# Substitutions in a nanobody against POP5

The target is POP5 from a flowering plant (Pentapetalae), a protein subunit of the RNA-processing enzymes ribonuclease P and MRP. The binder is a 116-residue nanobody.

Target sequence: MVGFKNSYMVMEVLLDPNKEISGDDPIVVTQFNISKAIKDGILVNFGECGLASSLGSFQVKYVNPITKLCVMRASRDEYQKIWSSISMVRSIGNCPVLFNLLDLSGKFFKYEAKLACS

Starting nanobody: QVQLVESGGGLVQPGGRLRLSCAASGFTDGILFTQWYRQSPGTERELVAAIFRRVDRIDYGDSVKGRFTISRDNAKTTVYLEMNSLKPEDTATYYCSAFYGDDEYWGRGTQVTVSS

Computed backbone of the complex, before any changes:
């Protein structure tokens, strides 16, 4: 059995400089909020079946709320669906946001020749 | 697999400086980013700094910003943490970690103690 291949997306979250931000709003670039916003976007764009197929492979691995850098894992089979949903996210809470993809890397984390034959 | 070894810890007076090293060996070409964390007894681990391998971005924790600098030596796959203006509050075990694939690898840690 061959292991699944994953892609990693390194992204930054950009705030709309023209958006009026309430003084009540907390900083919303967190691992929970990013994960929720992306999953909600997958649901909107691809329905419950699309979300369910993505849940096994989608994971937020790193979020810095100050620099707004994020690292996300997705299977190579699901990457395009997940990226299209991310690119359509327009806000997190009351903060308008855009995701800017900085790097896309695919690493096969199991050494398939060794692991598949063992 | 990735192996990480920290070094450079020690005892230093307040206001002093140290440089920590995190040497990576093994299949290091696939490392996405390397981090420094620290932990004092009775506290949770705190992010100190992160450096990304393929993206020109560096992150710092709030408590060390402006005093600590993370860098790397691409020729030797070593990540450094330059610590300046050290305070007693910086006393902790400092750990290096790296993400390679689905796995997070950790070193054994190096002790930094800041006291007079």
């Amino acid at each position: 059995m061959v292991g699944f291949k994953n892609s990693y997306m390194v992204m930054e979250v950009l705030l709309d400089p023209n958006k009026e931000i309430s003084g009540d709003d907390p900083i919303v670039v967190t691992q929970f909020n990013i994960s929720k916003a992306i999953k909600d976007g997958i649901l909107v764009n691809f329905g419950e079946c699309g979300l369910a197929s993505s849940l096994g492979s989608f994971q937020v691995k790193y979020v810095n709320p100050i620099t707004k850098l994020c690292v996300m894992r997705a299977s190579r089979d699901e990457y395009q669906k997940i990226w299209s949903s991310i690119s359509m996210v327009r806000s997190i809470g009351n903060c308008p946001v855009l995701f800017n993809l900085l790097d896309l890397s695919g690493k096969f984390f199991k050494y398939e020749a060794k692991l598949a034959c063992s | 697999q990735v192996q990480l070894v920290e070094s450079g810890g020690g005892l230093v007076q307040p206001g002093g400086r140290l440089r920590l090293s995190c040497a990576a060996s093994g299949f290091t070409d696939g490392i996405l980013f390397t981090q420094w964390y620290r932990q004092s007894p009775g506290t949770e681990r705190e992010l100190v700094a992160a450096i990304f391998r393929r993206v020109d971005r560096i992150d710092y924790g709030d408590s060390v910003k402006g005093r600590f600098t993370i860098s790397r030596d691409n020729a030797k796959t070593t990540v450094y943490l330059e610590m300046n203006s050290l305070k007693p509050e910086d006393t902790a075990t400092y750990y290096c970690s790296a993400f390679y694939g689905d796995d997070e690898y950790w070193g054994r840690g190096t002790q930094v103690t800041v006291s007079s």

The site consists mainly of β-strands, including target Tyr8, Val10, Glu12, Lys61, Tyr62, Val71, Arg73 and Leu102 to Lys107, with loop residues Ile66 and Thr67. Numbering is sequential along each chain and follows no antibody scheme.

All structures and outcomes here are model predictions, untested by experiment. Each candidate carries substitutions in the binder and is compared with the incumbent, the best design so far. Its substitutions are kept only if it takes over. The starting nanobody has no reliably modelled pose.

## F33I + F52L

Q: Does F33I + F52L tend to improve or spoil predicted binding?

A: It improves it greatly, and this candidate becomes the incumbent. A defined pose appears, with binder Ile33 (CDR1) against target Tyr62 and Val71, and binder Leu52 (CDR2) against target Val10, Leu69 and Leu102. Smaller aliphatic side chains may fit this nonpolar surface better than phenylalanine rings, though neither substitution can be credited alone.

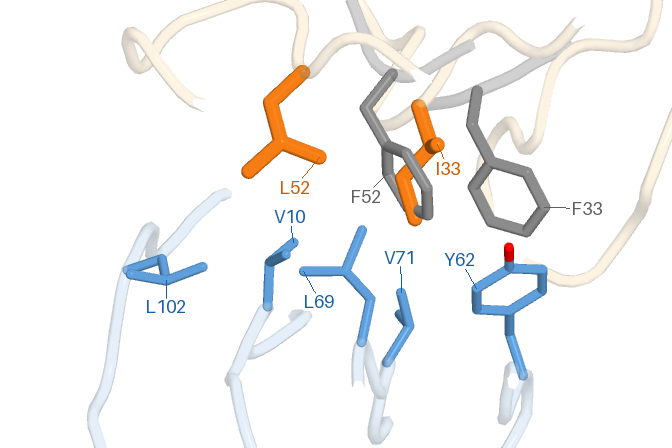
F33I + F52L near target Val10, Tyr62, Leu69, Val71 and Leu102, with old side chains gray, new ones orange and target residues blue. Throughout, dashed lines are the polar contacts of just the one model drawn; a bond that most other predictions lack is treated as absent in the text.

## R54Q

Q: What does R54Q do to modelled binding?

A: It weakens it sharply. Binder Arg54, in CDR2, forms a salt bridge with target Asp103. Glutamine still touches Asp103 and reaches target Phe108, but lacks the positive charge, which probably explains the loss.

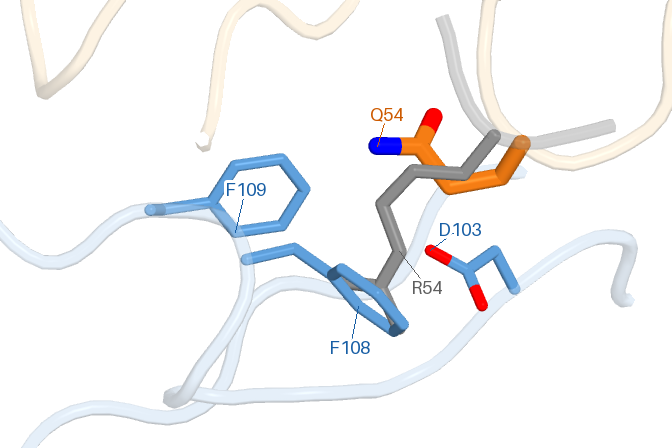
R54Q near target Asp103 and Phe108, with the old binder laid onto the new pose.

## I33L

Q: Is I33L a neutral change for predicted binding?

A: No, it is highly detrimental. Binder Ile33 rests on target Tyr62 and Val71, whereas leucine yields no reliable pose. The two are isomers, so the position seems to need isoleucine's β-branched shape as well as its hydrophobicity.

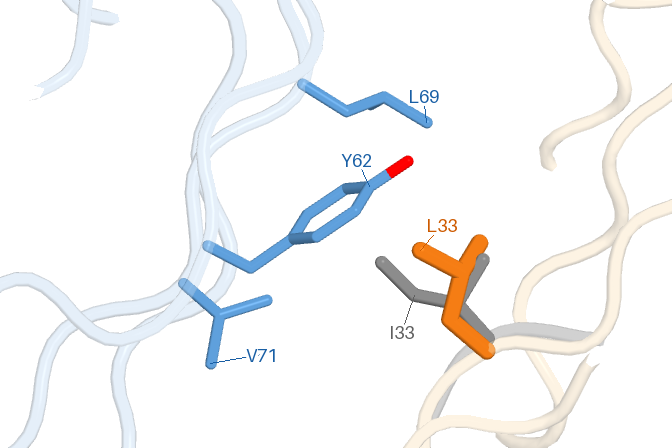
I33L near target Tyr62, Leu69 and Val71.

## L52E + D102N

Q: Is predicted binding lower or higher after L52E + D102N?

A: Much lower, with no dependable pose. Binder Leu52 gives way to a charge beside target Val10, Leu69 and Leu102. Binder Asp102 (CDR3), which hydrogen-bonds to target Tyr8 and pairs with target Arg73, loses its charge. Either change could be responsible.

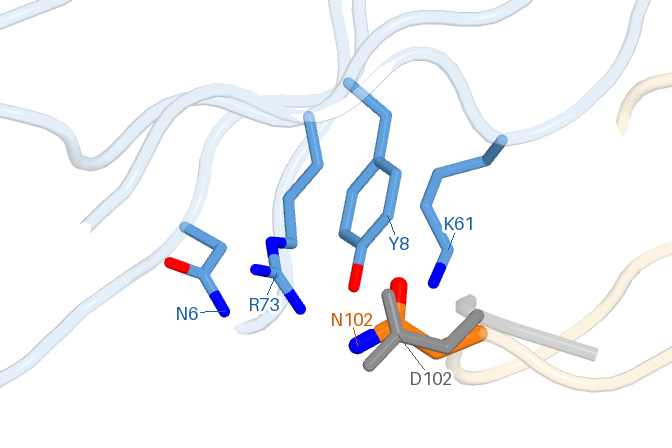
D102N near target Tyr8, Lys61 and Arg73, with the variant laid onto the earlier pose.

## G101E

Q: Is G101E expected to improve or spoil binding?

A: It is expected to improve it, giving a new incumbent. Binder Gly101, in CDR3, only grazes target Tyr8 and Lys107, while glutamate lies against Tyr8. No salt bridge appears, so the benefit may come from having a side chain to cover the ring.

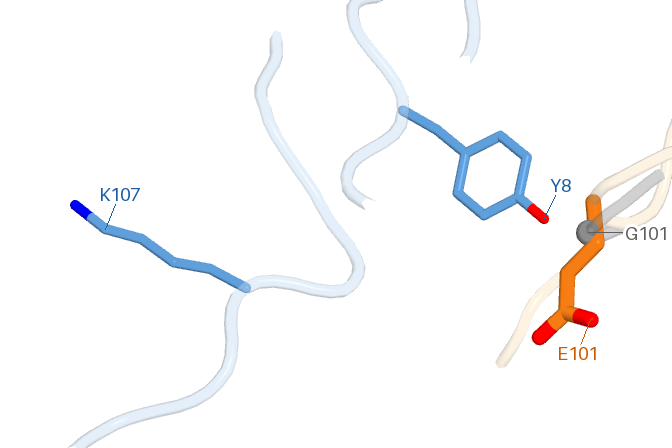
G101E near target Tyr8 and Lys107.

## F99I

Q: What does F99I do to predicted binding?

A: It weakens it greatly. Binder Phe99, in CDR3, lies across target Lys61, Tyr62 and Val71; isoleucine meets target Tyr8 instead. The pose shifts, and despite some new contacts, binder Gln35 loses its hydrogen bond to target Tyr62. The large ring probably helps seat the binder.

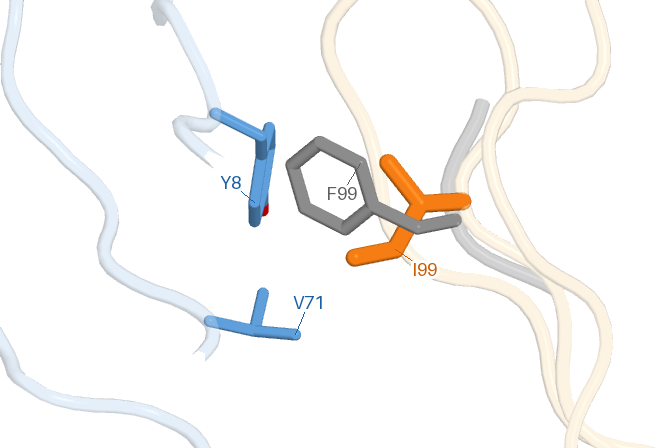
F99I near target Tyr8 and Val71, with the old binder laid onto the new pose.

## R54H + V55Y + D59Y

Q: Is R54H + V55Y + D59Y neutral for modelled binding?

A: No, it is detrimental. In CDR2, binder His54 lacks arginine's salt bridge to target Asp103 and hydrogen bond to the target Leu104 backbone. Binder Tyr55 touches target Leu102 rather than Asp103, and binder Tyr59 adds target Ile66 to an existing contact with Thr67. Binder Arg53 now pairs with Asp103, which may soften the loss, but individual effects cannot be separated.

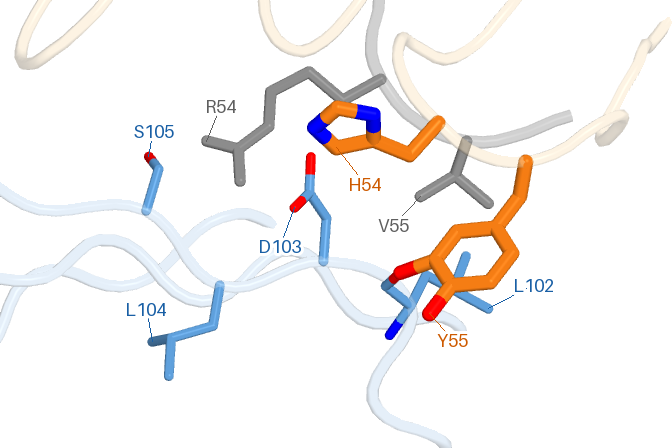
R54H + V55Y near target Leu102, Asp103, Leu104 and Ser105.

## I33W + A50T

Q: Is computed binding lower or higher after I33W + A50T?

A: Far lower, and the pose becomes uncertain. In the incumbent, binder Ile33 sits against target Tyr62, and binder Ala50 (CDR2) just brushes target Thr67. Both replacements add bulk, so crowding is plausible, especially from tryptophan.

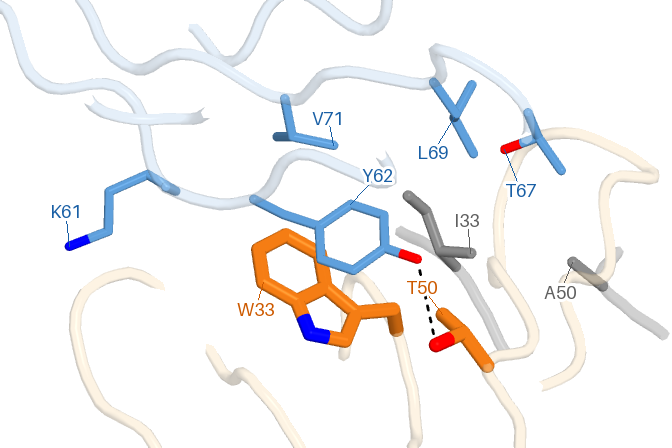
I33W + A50T near target Tyr62, Thr67, Leu69 and Val71.

## R57K

Q: Does R57K tend to improve or spoil predicted binding?

A: It spoils it badly. In CDR2, binder Lys57 keeps arginine's salt bridge to target Glu12 and contact with target Leu69, but loses the hydrogen bond to the target Thr67 backbone. Arginine's broad guanidinium group can apparently serve both polar partners at once, so charge alone seems insufficient.

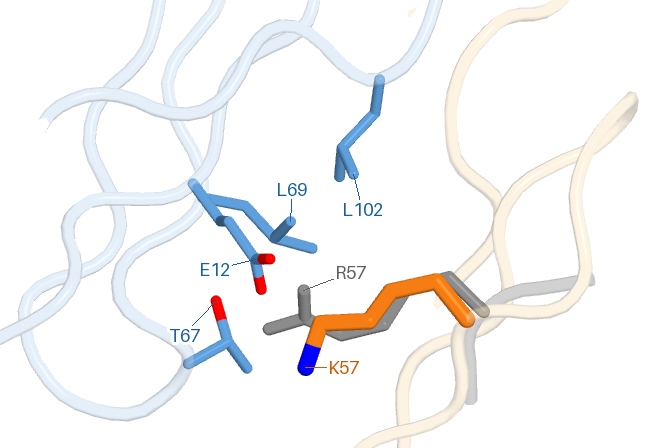
R57K near target Glu12, Thr67 and Leu69.

## E101V + D102Y

Q: What does E101V + D102Y do to modelled binding?

A: It weakens it severely, and the pose moves. Binder Val101 still touches target Tyr8. Binder Tyr102, however, loses aspartate's hydrogen bond to Tyr8 and its salt bridges to target Lys61 and Arg73. Removing that acid is the likelier cause, though it is not tested alone.

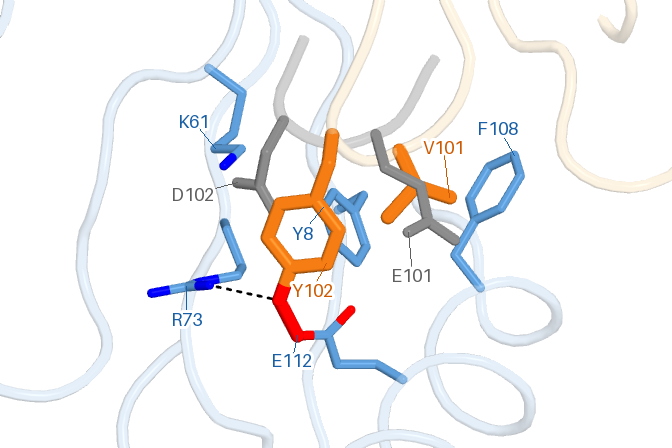
E101V + D102Y near target Tyr8, Lys61 and Arg73.

## L32T

Q: Is L32T neutral as far as predicted binding goes?

A: No, it is very harmful. Binder Leu32, in CDR1, covers target Tyr8, Val10 and Val71, while the shorter, polar threonine scarcely reaches Val10. Binder Glu101 and Asp102 also stop packing against Tyr8, suggesting that leucine supports neighbouring contacts.

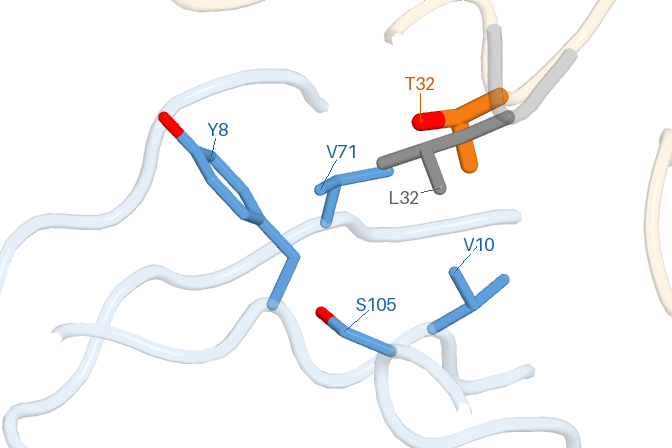
L32T near target Tyr8, Val10 and Val71.

## Y100R + E101W + D102E

Q: Is predicted binding lower or higher after Y100R + E101W + D102E?

A: Higher, and this candidate takes over as incumbent. Binder Trp101 extends the contact with target Tyr8 to Ser105, Gly106 and Lys107, while binder Glu102 preserves aspartate's hydrogen bond and both salt bridges. Binder Arg100 replaces a tyrosine with no lasting contact and sits near target Lys107, a potentially repulsive pairing. Elsewhere, binder Arg54 gains a hydrogen bond to target Ser105, and binder Leu32 leaves Tyr8. Tryptophan's broad surface may drive the gain, but its effect is not isolated.

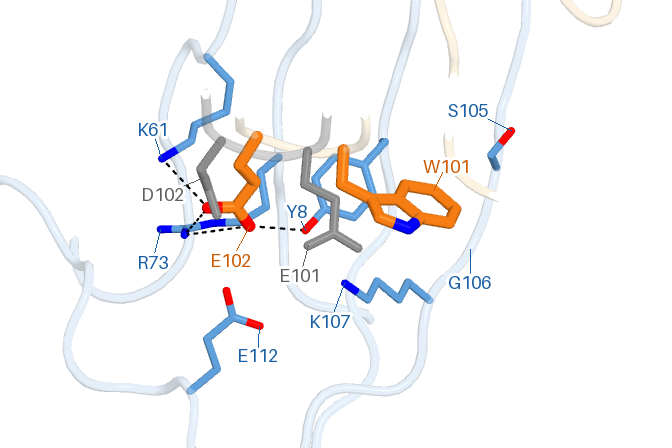
E101W + D102E near target Tyr8, Lys61, Arg73 and Ser105 to Lys107.

## F99L + W101L + E102H

Q: Is F99L + W101L + E102H expected to improve or spoil binding?

A: It is expected to spoil it severely, leaving no trustworthy pose. CDR3 gives up the ring on target Tyr62 and Val71, the ring on target Tyr8, and the acid paired with target Lys61 and Arg73. Any of these losses could matter.

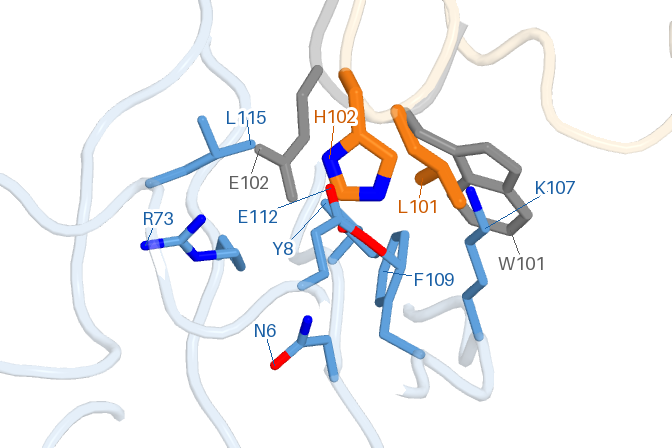
W101L + E102H near target Tyr8, Arg73 and Lys107, with the variant laid onto the earlier pose.

## V55N + R57M + E102Q

Q: What does V55N + R57M + E102Q do to computed binding?

A: It weakens it drastically, and no clear pose emerges. Binder Val55, which touches target Asp103, turns polar. More important, probably, neutral side chains replace binder Arg57 and Glu102, ruling out their salt bridges to target Glu12, Lys61 and Arg73.

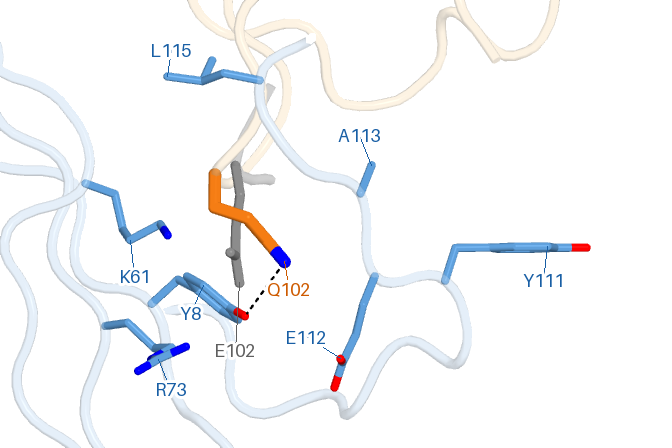
E102Q near target Tyr8, Lys61 and Arg73.

## L32S + V55N

Q: Is L32S + V55N a neutral change for predicted binding?

A: No, it is strongly detrimental, with no settled pose. Serine is probably too small and polar to replace binder Leu32 on target Val10 and Val71, echoing threonine. Changing binder Val55 beside target Asp103 may also contribute.

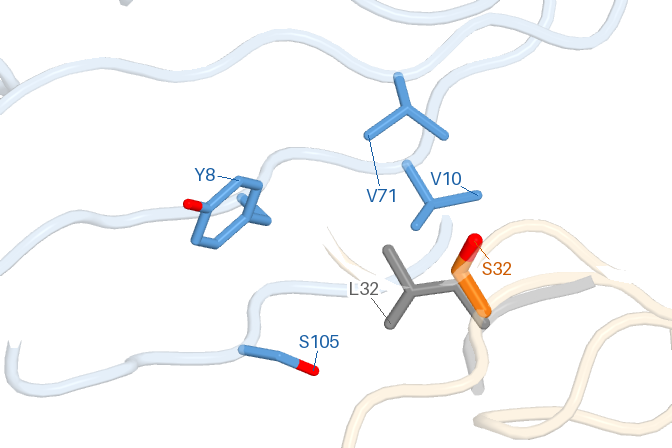
L32S near target Tyr8, Val10 and Val71, with the variant laid onto the earlier pose.

## L52E

Q: Is modelled binding lower or higher after L52E alone?

A: Much lower, and the model cannot place the binder reliably. Binder Leu52 nestles against target Val10 and Leu102, where a carboxylate would likely shed water without finding a partner. This substitution could by itself account for the earlier L52E + D102N result.

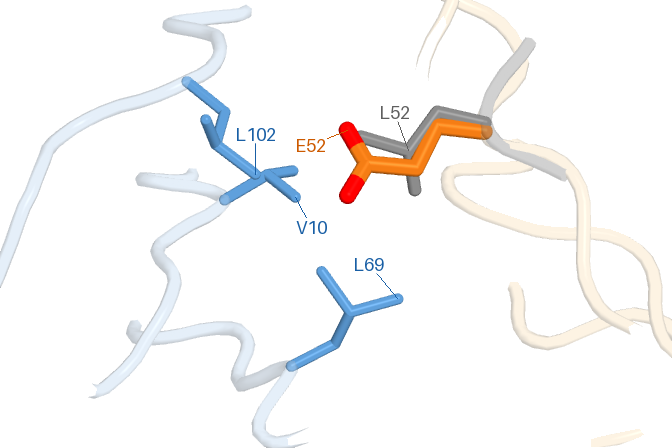
L52E near target Val10, Leu69 and Leu102, with the variant laid onto the earlier pose.

## R54E + F99H

Q: Does R54E + F99H tend to improve or spoil predicted binding?

A: It spoils it markedly. Binder Glu54 loses arginine's salt bridge to target Asp103 and hydrogen bond to target Ser105, and puts acid beside acid. Binder His99 keeps phenylalanine's contacts with target Lys61, Tyr62 and Val71, though with a more polar ring. Charge reversal is the more evident explanation, but both may count.

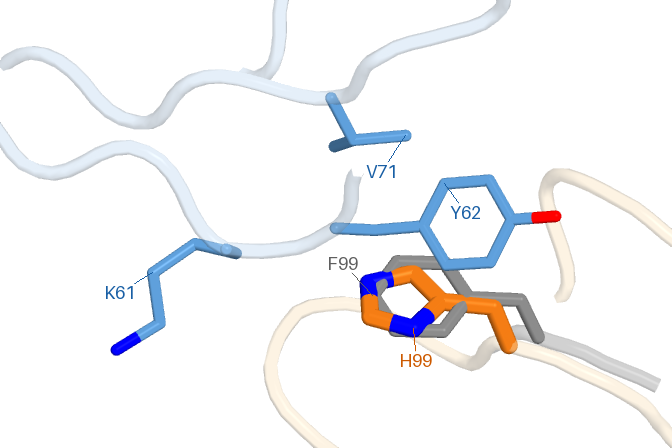
F99H near target Lys61, Tyr62 and Val71.

## L32F + R100I + W101S

Q: What does L32F + R100I + W101S do to predicted binding?

A: It weakens it greatly. Binder Phe32 trades leucine's contacts with target Val10 and Val71 for target Tyr8 and Ser105. Binder Ser101 retains only a faint touch on Tyr8, and binder Ile100 makes no stable contact. Lost packing presumably outweighs any relief from removing the positive charge near target Lys107.

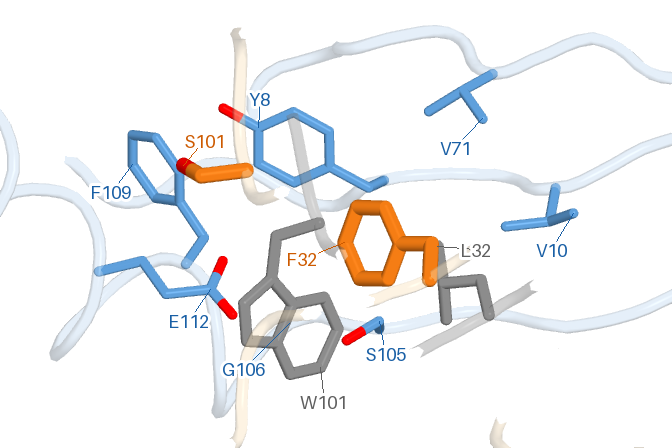
L32F + W101S near target Tyr8, Val10, Val71 and Ser105.

## L32A + F99L

Q: Is L32A + F99L neutral for computed binding?

A: No, it is highly damaging, and no convincing pose remains. Binder Leu32 and Phe99 both touch target Val71, with the former also on Val10 and the latter on Lys61 and Tyr62. Shrinking both probably leaves this patch poorly covered.

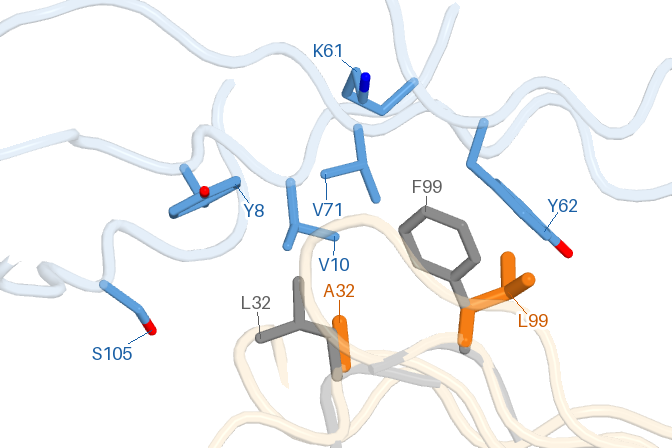
L32A + F99L near target Val10, Lys61, Tyr62 and Val71, with the variant laid onto the earlier pose.

## What this target wants from a binder

The best design carries F33I + F52L + Y100R + E101W + D102E, with position 101 reached by way of G101E. It has a confidently modelled interface and is predicted to bind far better than the start.

Final nanobody: QVQLVESGGGLVQPGGRLRLSCAASGFTDGILITQWYRQSPGTERELVAAILRRVDRIDYGDSVKGRFTISRDNAKTTVYLEMNSLKPEDTATYYCSAFRWEDEYWGRGTQVTVSS

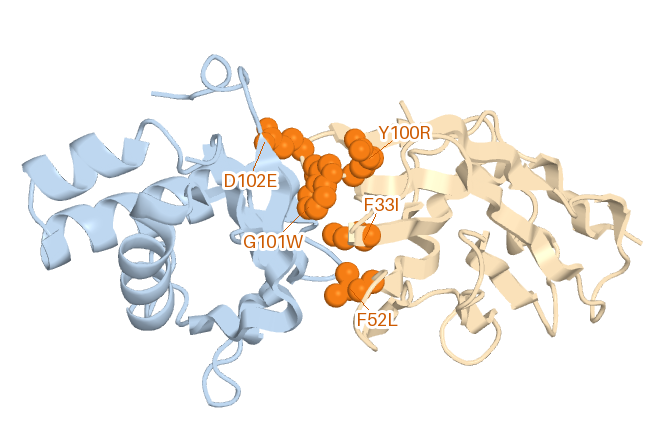
The final complex, with the target pale blue, the binder pale orange and side chains that differ from the start as orange spheres.

The predictions favor closely fitted hydrophobic side chains at binder Leu32, Ile33, Leu52 and Phe99, covering target Val10, Tyr62, Val71 and Leu102. They also favor a side chain at binder position 101 that covers target Tyr8, with tryptophan in the best design.

Around this core, they favor complementary charges: binder Arg54 for target Asp103, binder Arg57 for target Glu12 and the Thr67 backbone, and an acid at binder position 102 for target Lys61 and Arg73. The evidence for that acid comes only from combined substitutions, and binder Arg100 has no demonstrated benefit. Binder Gln35 and Tyr37 add hydrogen bonds to target Asn64 but are never varied.

The predictions argue against small, polar or charged replacements in the core, and against removing the paired charges. Even conservative substitutions such as I33L and R57K fare badly, so shape and hydrogen-bond geometry appear to matter alongside chemical class.